A tyrosine in a loop of the target, a DUF2442 domain-containing protein from the PVC group of bacteria, offers a broad aromatic face to a nanobody. The site also takes in the target's acidic N-terminus, a short strand, a helix and a loop bearing histidines. All structures and binding outcomes here are predictions from modelling, not measurements.

Target sequence: MDKLHDIEAVSFEGDCMRLVVDGTEHVFALQGISIRLLHASPEQRTNYEVSPSGYGIHWPAIDEDLSIDALLGVHHDLPRRASRATDPAR

Starting nanobody: EVQLVESGGGLVQAGESLRLSCAASGSTSDIYFMGWYRQPPGKQREGVAAIVNGDREIYAESVKGRFAISKANAKNTVYLQMNSLRPEDTAVYYCKVYVGIHAYWGQGTQVTVSS

A model of the two together, with the target as the first chain:
Amino acid sequence: MDKLHDIEAVSFEGDCMRLVVDGTEHVFALQGISIRLLHASPEQRTNYEVSPSGYGIHWPAIDEDLSIDALLGVHHDLPRRASRATDPAR
Amino acid sequence: EVQLVESGGGLVQAGESLRLSCAASGSTSDIYFMGWYRQPPGKQREGVAAIVNGDREIYAESVKGRFAISKANAKNTVYLQMNSLRPEDTAVYYCKVYVGIHAYWGQGTQVTVSS
């Protein structure tokens, strides 16, 4: 599969997710991104699969799938700041 | 909410062609990824092709030169043209879209390629 992103790290501290994407660190508050990840156990949070292209991350145990481009705000319609929540996911 | 309508699957002979389509409807203002995945019998689901950010096409190595992804005028419909089909292309094909941050899946359409 053609490559879009290199996902170098995925980790969690409290209610925040830390990603290292293409050499750059990003921290996101889960409250505005994924209620499923917010309430997930540590085991569920670490059970993830990065898509072959690096476009998304899937957590099969909680059926969550998040777009890297949307999290980073690289699309026209998403703000990009040292990002927290981009949309209330309920 | 997003609804995906898939069509175009079926039974064909090796060497023939099929065209799959997937139309997204509902709250679709922020579709930045439209693509196809497949799950062969007894195997894990794998990526096939996608259009990213509305213009960049990506392909699995196994389908390059045989499959072509494209989108309709309204950007809410994606097509997969599958040429020179082989028995190993037999799978359930799934449409996947990202609307903003979250992904949505179609229910899948069966493609069966007999020799």

Numbering is sequential along each chain and follows no antibody scheme. At the start, the binder's CDR1 meets the target's Tyr55, His75 and Asp77, CDR2 reaches the N-terminus, and CDR3 lies along target residues 65 to 67. Every edit is made in the binder, and each variant is compared with the baseline, the best design so far.

Following the edits of tyrosine 32 to lysine and phenylalanine 33 to leucine, the binder is predicted to bind more weakly. In CDR1, Tyr32 rests against the target's His75 and Asp77 and hydrogen-bonds to the latter, whereas lysine makes only a backbone hydrogen bond to target Tyr55. Leu33 still touches that tyrosine, but without a ring. Either loss could be responsible.

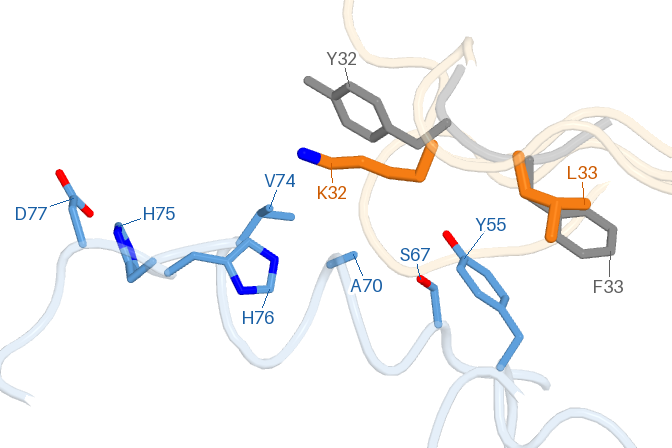
Tyrosine 32 to lysine and phenylalanine 33 to leucine near target Tyr55, His75 and Asp77, with old side chains gray, new ones orange and target residues blue. Throughout, dashed lines are the polar contacts of just the one model drawn; a bond that most other predictions lack is treated as absent in the text.

Under valine 52 to tryptophan and histidine 102 to lysine, predicted affinity moves sharply downward. Val52 in CDR2 sits against the target's Leu4 and Tyr55, while His102 in CDR3 only grazes the target. No reliable complex emerges, so crowding by tryptophan is just one possible cause.

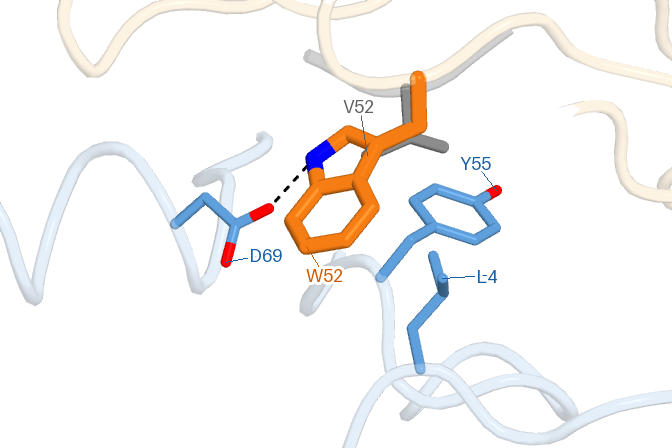
Valine 52 to tryptophan, with target Leu4, Tyr55 and Asp69.

Under tyrosine 98 to phenylalanine, computed affinity goes down. This CDR3 tyrosine lies across the target's Tyr55, Asp65, Leu66 and Ser67 and hydrogen-bonds to Asp65. The variant's placement is uncertain, but since only the hydroxyl is removed, that bond probably matters.

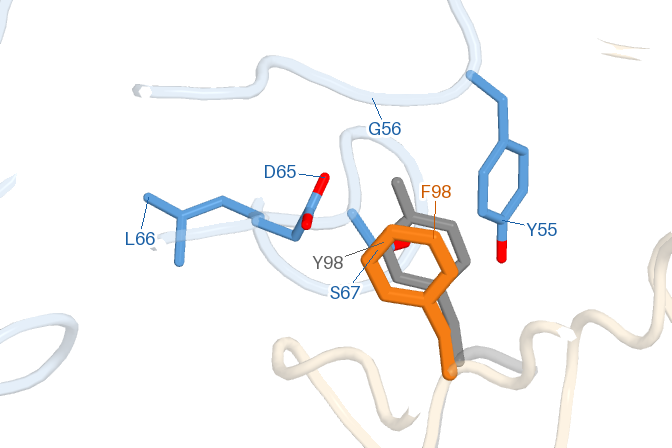
Tyrosine 98 to phenylalanine, with target Tyr55 and Asp65 to Ser67.

If alanine 103 is changed to glycine, binding is expected to be comparable. This CDR3 position trades packing on the target's Asp65 for a main-chain hydrogen bond with it, and binder His102 gains a bond to target Glu64. The changes may offset one another, and alanine stays.

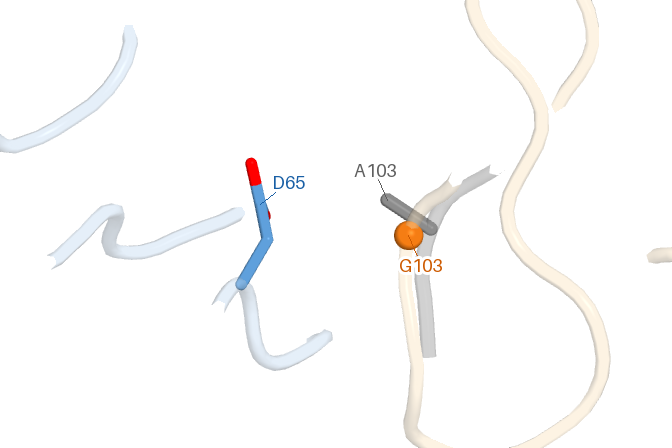
Alanine 103 to glycine, with target Asp65.

The tyrosine 32 to leucine edit enhances predicted affinity. The position gives up the target's His75 and Asp77 and settles against Ala70 in the target helix. A snug nonpolar contact may be worth more than a hydrogen bond for which water competes. Leu32 enters the baseline.

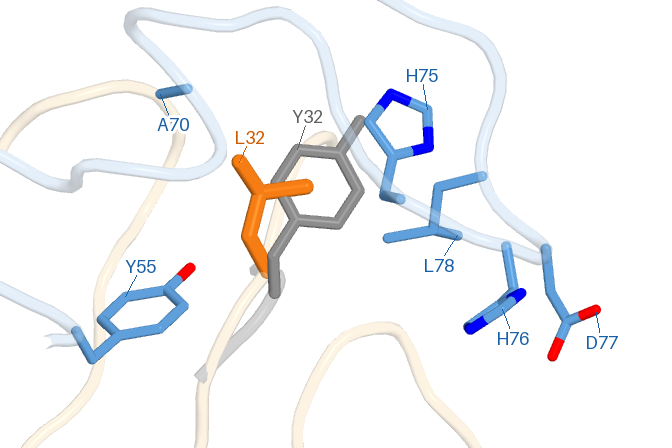
Tyrosine 32 to leucine, with target Ala70, His75 and Asp77.

For phenylalanine 33 to isoleucine with glycine 100 to glutamate, the predicted change in binding is a large decrease. The pair removes a ring from target Tyr55 and puts a charge where CDR3 skims the target's Ser67 and Ala70. Without a dependable model, the two effects cannot be separated.

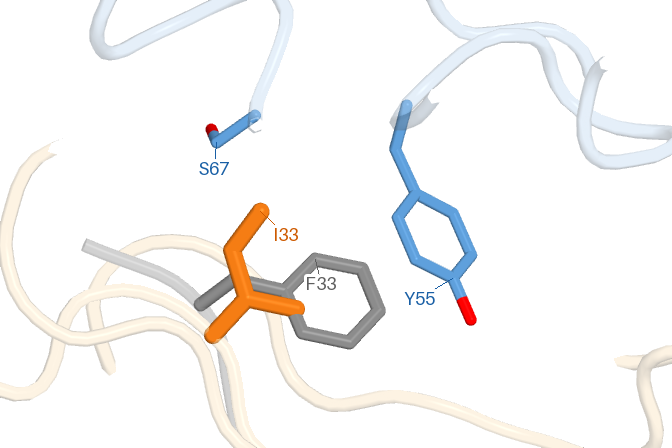
Phenylalanine 33 to isoleucine, with target Tyr55 and Ser67.

Following leucine 32 to tryptophan, the binder is predicted to bind far more weakly. Leucine fits against target Ala70, whereas the tryptophan variant finds no convincing position. The large indole may be hard to accommodate among its present neighbours.

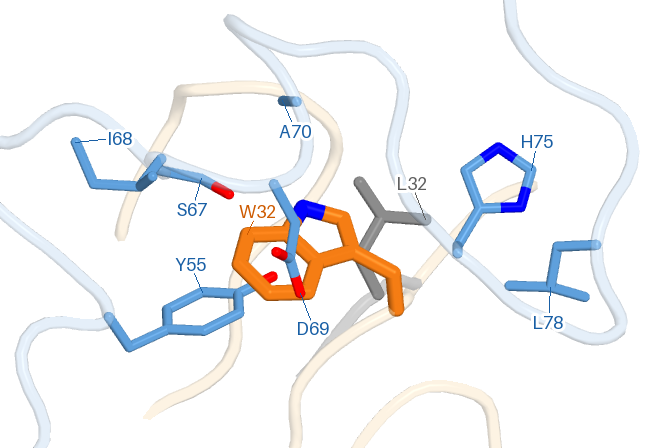
Leucine 32 to tryptophan, laid onto the earlier design's pose, with target Tyr55, Asp69, Ala70 and His75.

Under phenylalanine 33 to glutamate and isoleucine 58 to phenylalanine, modelled affinity falls steeply. A charge replaces the ring on target Tyr55, and a bulkier group replaces the CDR2 isoleucine nestled against the target's Met1, Asp2 and Leu4. Either could disturb the fit, and the resulting complex is too uncertain to say which.

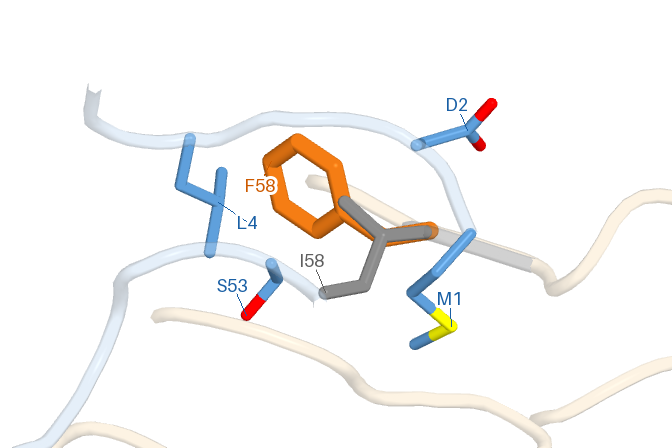
Isoleucine 58 to phenylalanine, laid onto the earlier design's pose, with target Met1, Asp2 and Leu4.

Under phenylalanine 33 to tyrosine, predicted affinity goes up. Both rings lie against target Tyr55, and binder Tyr98 loses its contact with target Leu66, so the contacts do not explain the gain. Tyr33 joins Leu32 in the baseline.

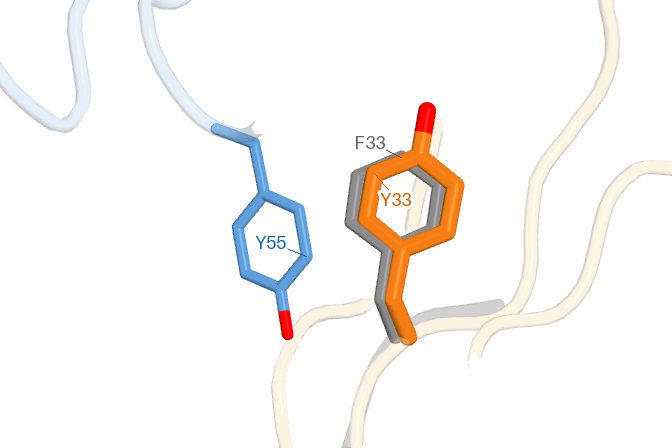
Phenylalanine 33 to tyrosine, with target Tyr55.

If asparagine 53 becomes serine, binding is likely to be comparable in the model. In this baseline, the CDR2 asparagine touches the target's His75 and His76 and hydrogen-bonds to the His76 backbone. Serine merely brushes target Asp69, and binder Val52 loses its contact with target His76. Those contacts seem to add little here, and the baseline stands.

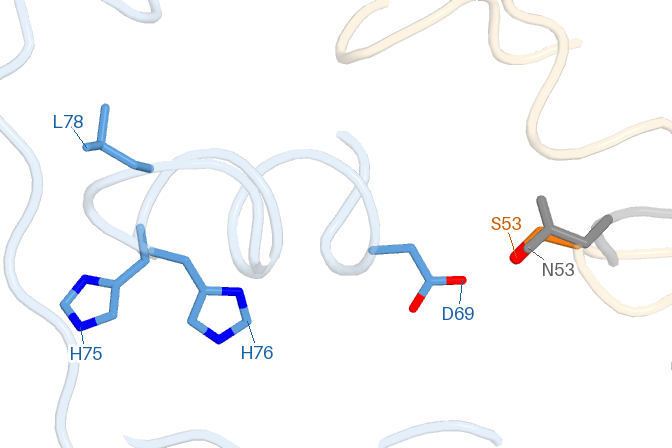
Asparagine 53 to serine, with target Asp69, His75 and His76.

The tyrosine 33 to leucine edit greatly reduces predicted affinity. Leucine still reaches target Tyr55, but the binder's Val52 and Asn53 lose packing on the target histidines. A flat ring probably both suits Tyr55 better and supports the neighbouring CDR2.

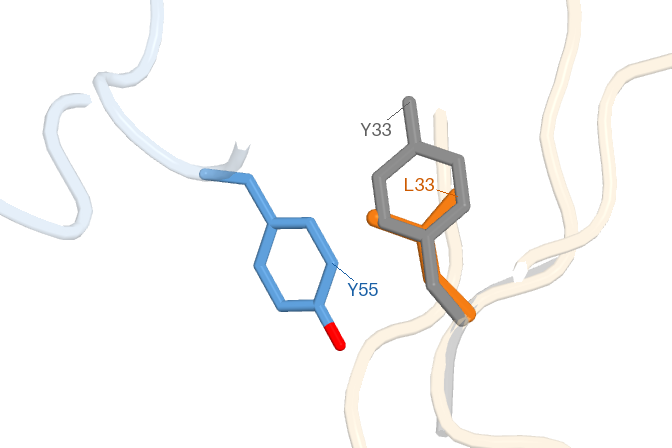
Tyrosine 33 to leucine, with target Tyr55.

For valine 52 to glycine with arginine 56 to glycine, the prediction is a large decrease in binding. Both CDR2 side chains rest on the target's Leu4, and valine also meets its Tyr55 and His76. No trustworthy pose remains, plausibly because the glycines strip away packing and loosen the loop.

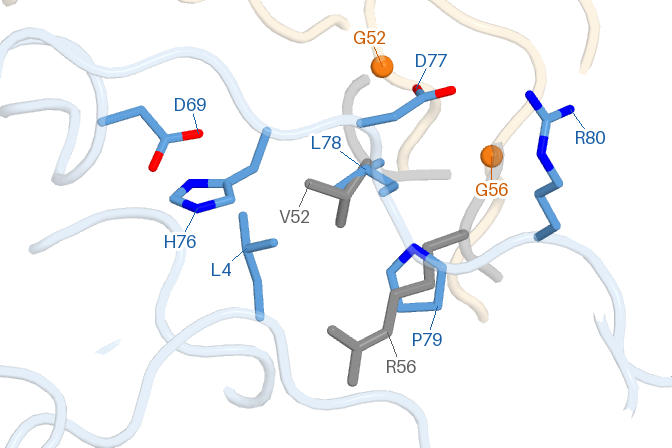
Valine 52 and arginine 56 to glycine, with target Leu4 and His76 to Arg80.

Following tyrosine 98 to threonine, the binder is expected to bind much more weakly. The model cannot place this variant with confidence. Threonine keeps a hydroxyl but is probably too short to cover target Tyr55 and reach Asp65 as tyrosine does.

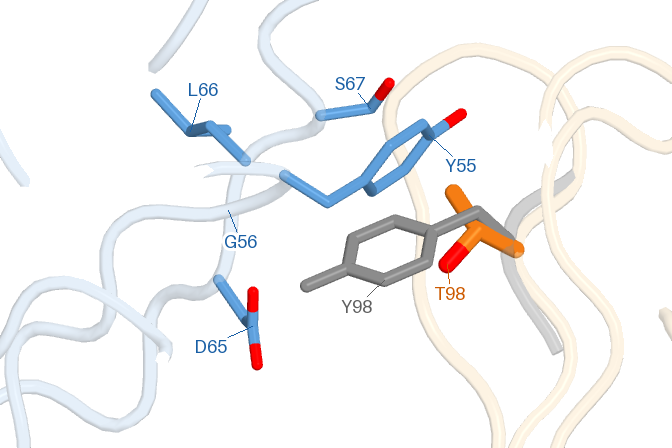
Tyrosine 98 to threonine, laid onto the earlier design's pose, with target Tyr55 and Asp65 to Ser67.

Under leucine 32 to asparagine and asparagine 53 to serine, computed affinity moves downward. Asn32 hydrogen-bonds to target Tyr55 but gives up the packing on Ala70, and Ser53 scarcely meets the target's histidine loop. Serine alone is about neutral, which points to the lost nonpolar contact at position 32.

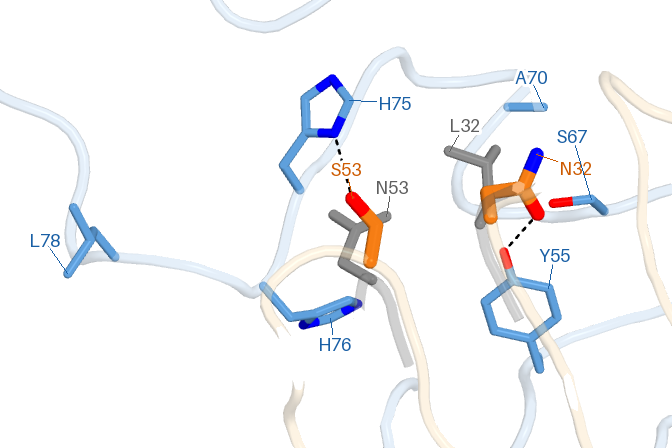
Leucine 32 to asparagine and asparagine 53 to serine, with target Tyr55, Ala70, His75 and His76.

Under tyrosine 59 to isoleucine, predicted affinity goes down. This CDR2 residue holds the target's Asp2 through its backbone, and isoleucine keeps only part of that hydrogen bonding. The binder's Val52 and Asn53 also lose histidine contacts, despite gains in CDR3. The branched side chain may shift how CDR2 sits.

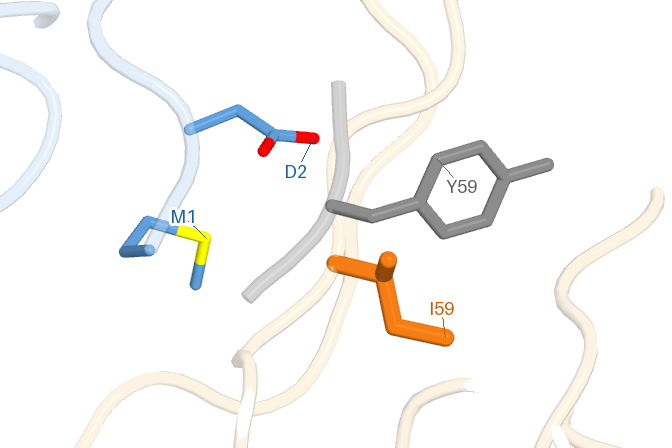
Tyrosine 59 to isoleucine, with target Met1 and Asp2.

If aspartate 55 is changed to glutamate, binding is predicted to be comparable. The CDR2 aspartate leans on the target's Leu78, while glutamate only skirts Asp77 and Leu78. This contact appears peripheral, and aspartate is retained.

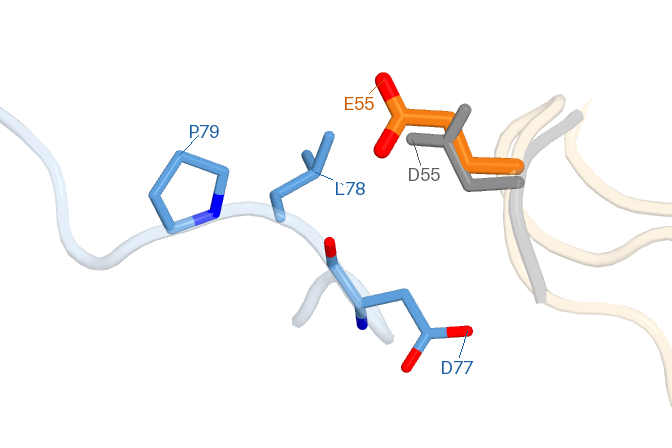
Aspartate 55 to glutamate, with target Asp77, Leu78 and Pro79.

The tyrosine 98 to glutamine edit strongly reduces modelled affinity, and leaves no credible complex. Glutamine could donate a hydrogen bond to target Asp65 but has no ring to lay on Tyr55. Together with phenylalanine and threonine, it suggests that the position needs both ring and hydroxyl.

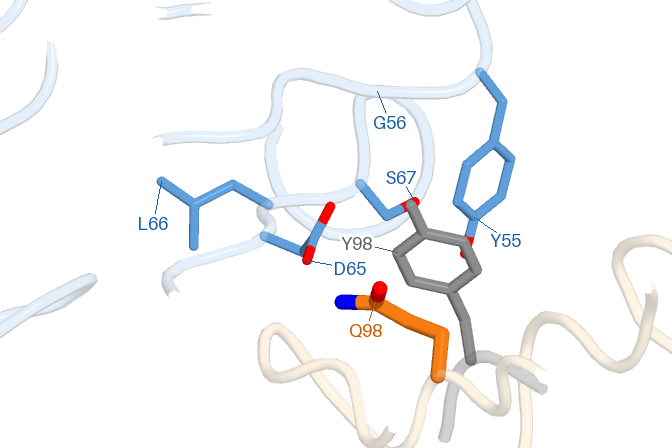
Tyrosine 98 to glutamine, with target Tyr55 and Asp65 to Ser67.

For valine 52 to aspartate with asparagine 53 to serine, the computed change is a large drop in binding. The pose is unresolved, but serine is tolerated alone, so suspicion falls on aspartate. It would bring a charge into valine's place against the target's Leu4 and Tyr55, where shedding water is costly.

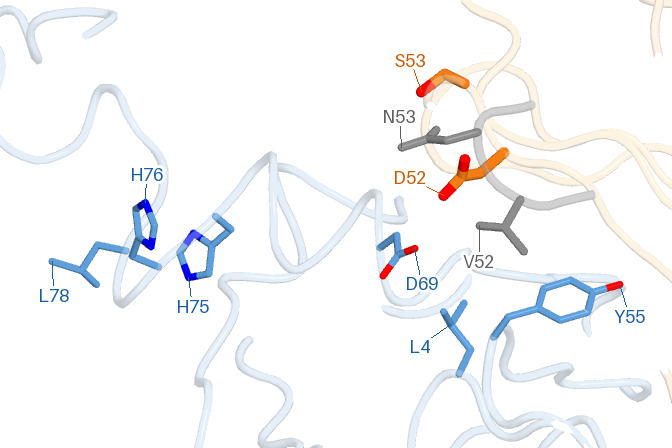
Valine 52 to aspartate and asparagine 53 to serine, with target Leu4, Tyr55, His75 and His76.

Following leucine 32 to tryptophan and asparagine 53 to serine, the binder is predicted to bind far more strongly. Where leucine packs only on target Ala70, tryptophan spreads over Asp69, Ala70, Gly73 and His75 and makes a backbone hydrogen bond to Tyr55. Ser53 hydrogen-bonds to target His75 and pairs main chain to main chain with His76. In CDR3, Tyr98 regains target Leu66 and His102 bonds to target Glu64. The smaller serine may make room for the indole, although the earlier tryptophan variant also lacks Tyr33, which could contribute. Both edits enter the baseline.

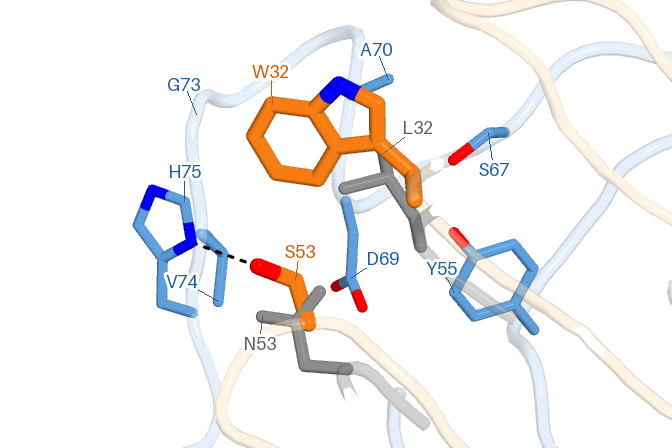
Leucine 32 to tryptophan and asparagine 53 to serine, with target Tyr55, Asp69, Ala70, Gly73 and His75.

This design, carrying Trp32, Tyr33 and Ser53, is the best overall, with a confidently modelled interface and far stronger predicted binding than the start.

Final nanobody: EVQLVESGGGLVQAGESLRLSCAASGSTSDIWYMGWYRQPPGKQREGVAAIVSGDREIYAESVKGRFAISKANAKNTVYLQMNSLRPEDTAVYYCKVYVGIHAYWGQGTQVTVSS

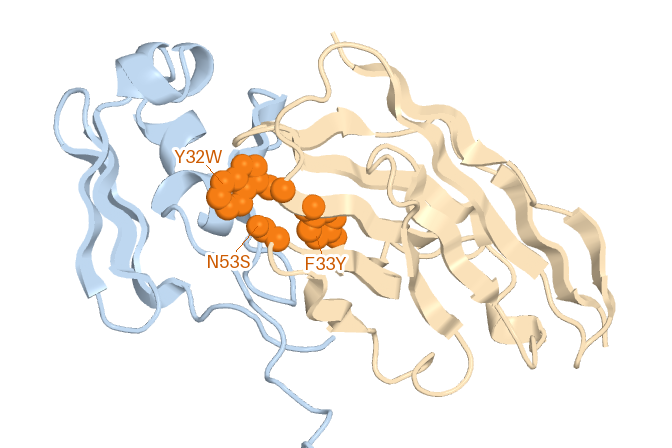
The whole final complex, with the target pale blue, the binder pale orange and side chains that differ from the start as orange spheres.

For this target, the predictions favor aromatic rings around its Tyr55: tyrosine at binder position 33, and tyrosine at 98, whose hydroxyl reaches target Asp65. Binder position 32 does best packing on the helix around target Ala70, with leucine or, better, tryptophan accompanied by Ser53 and Tyr33. They also favor keeping a compact nonpolar Val52, and Tyr59 for its backbone grip on target Asp2. The binder's Ile58 and Ile101 supply further nonpolar packing, and its Lys64 and Lys96 form salt bridges with target Asp2 and Asp65, though none of these is tested alone. Binder positions 55 and 103 tolerate the conservative edits tried.

The predictions argue against losing the ring at binder position 33, replacing Tyr98, or trading the packing at 32 for a lysine or asparagine. Variants with bulk, charge or glycine at 52 all fare poorly, though always alongside another edit. A large side chain is best judged together with its neighbours, since the same tryptophan is disfavored in one setting and strongly favored in another.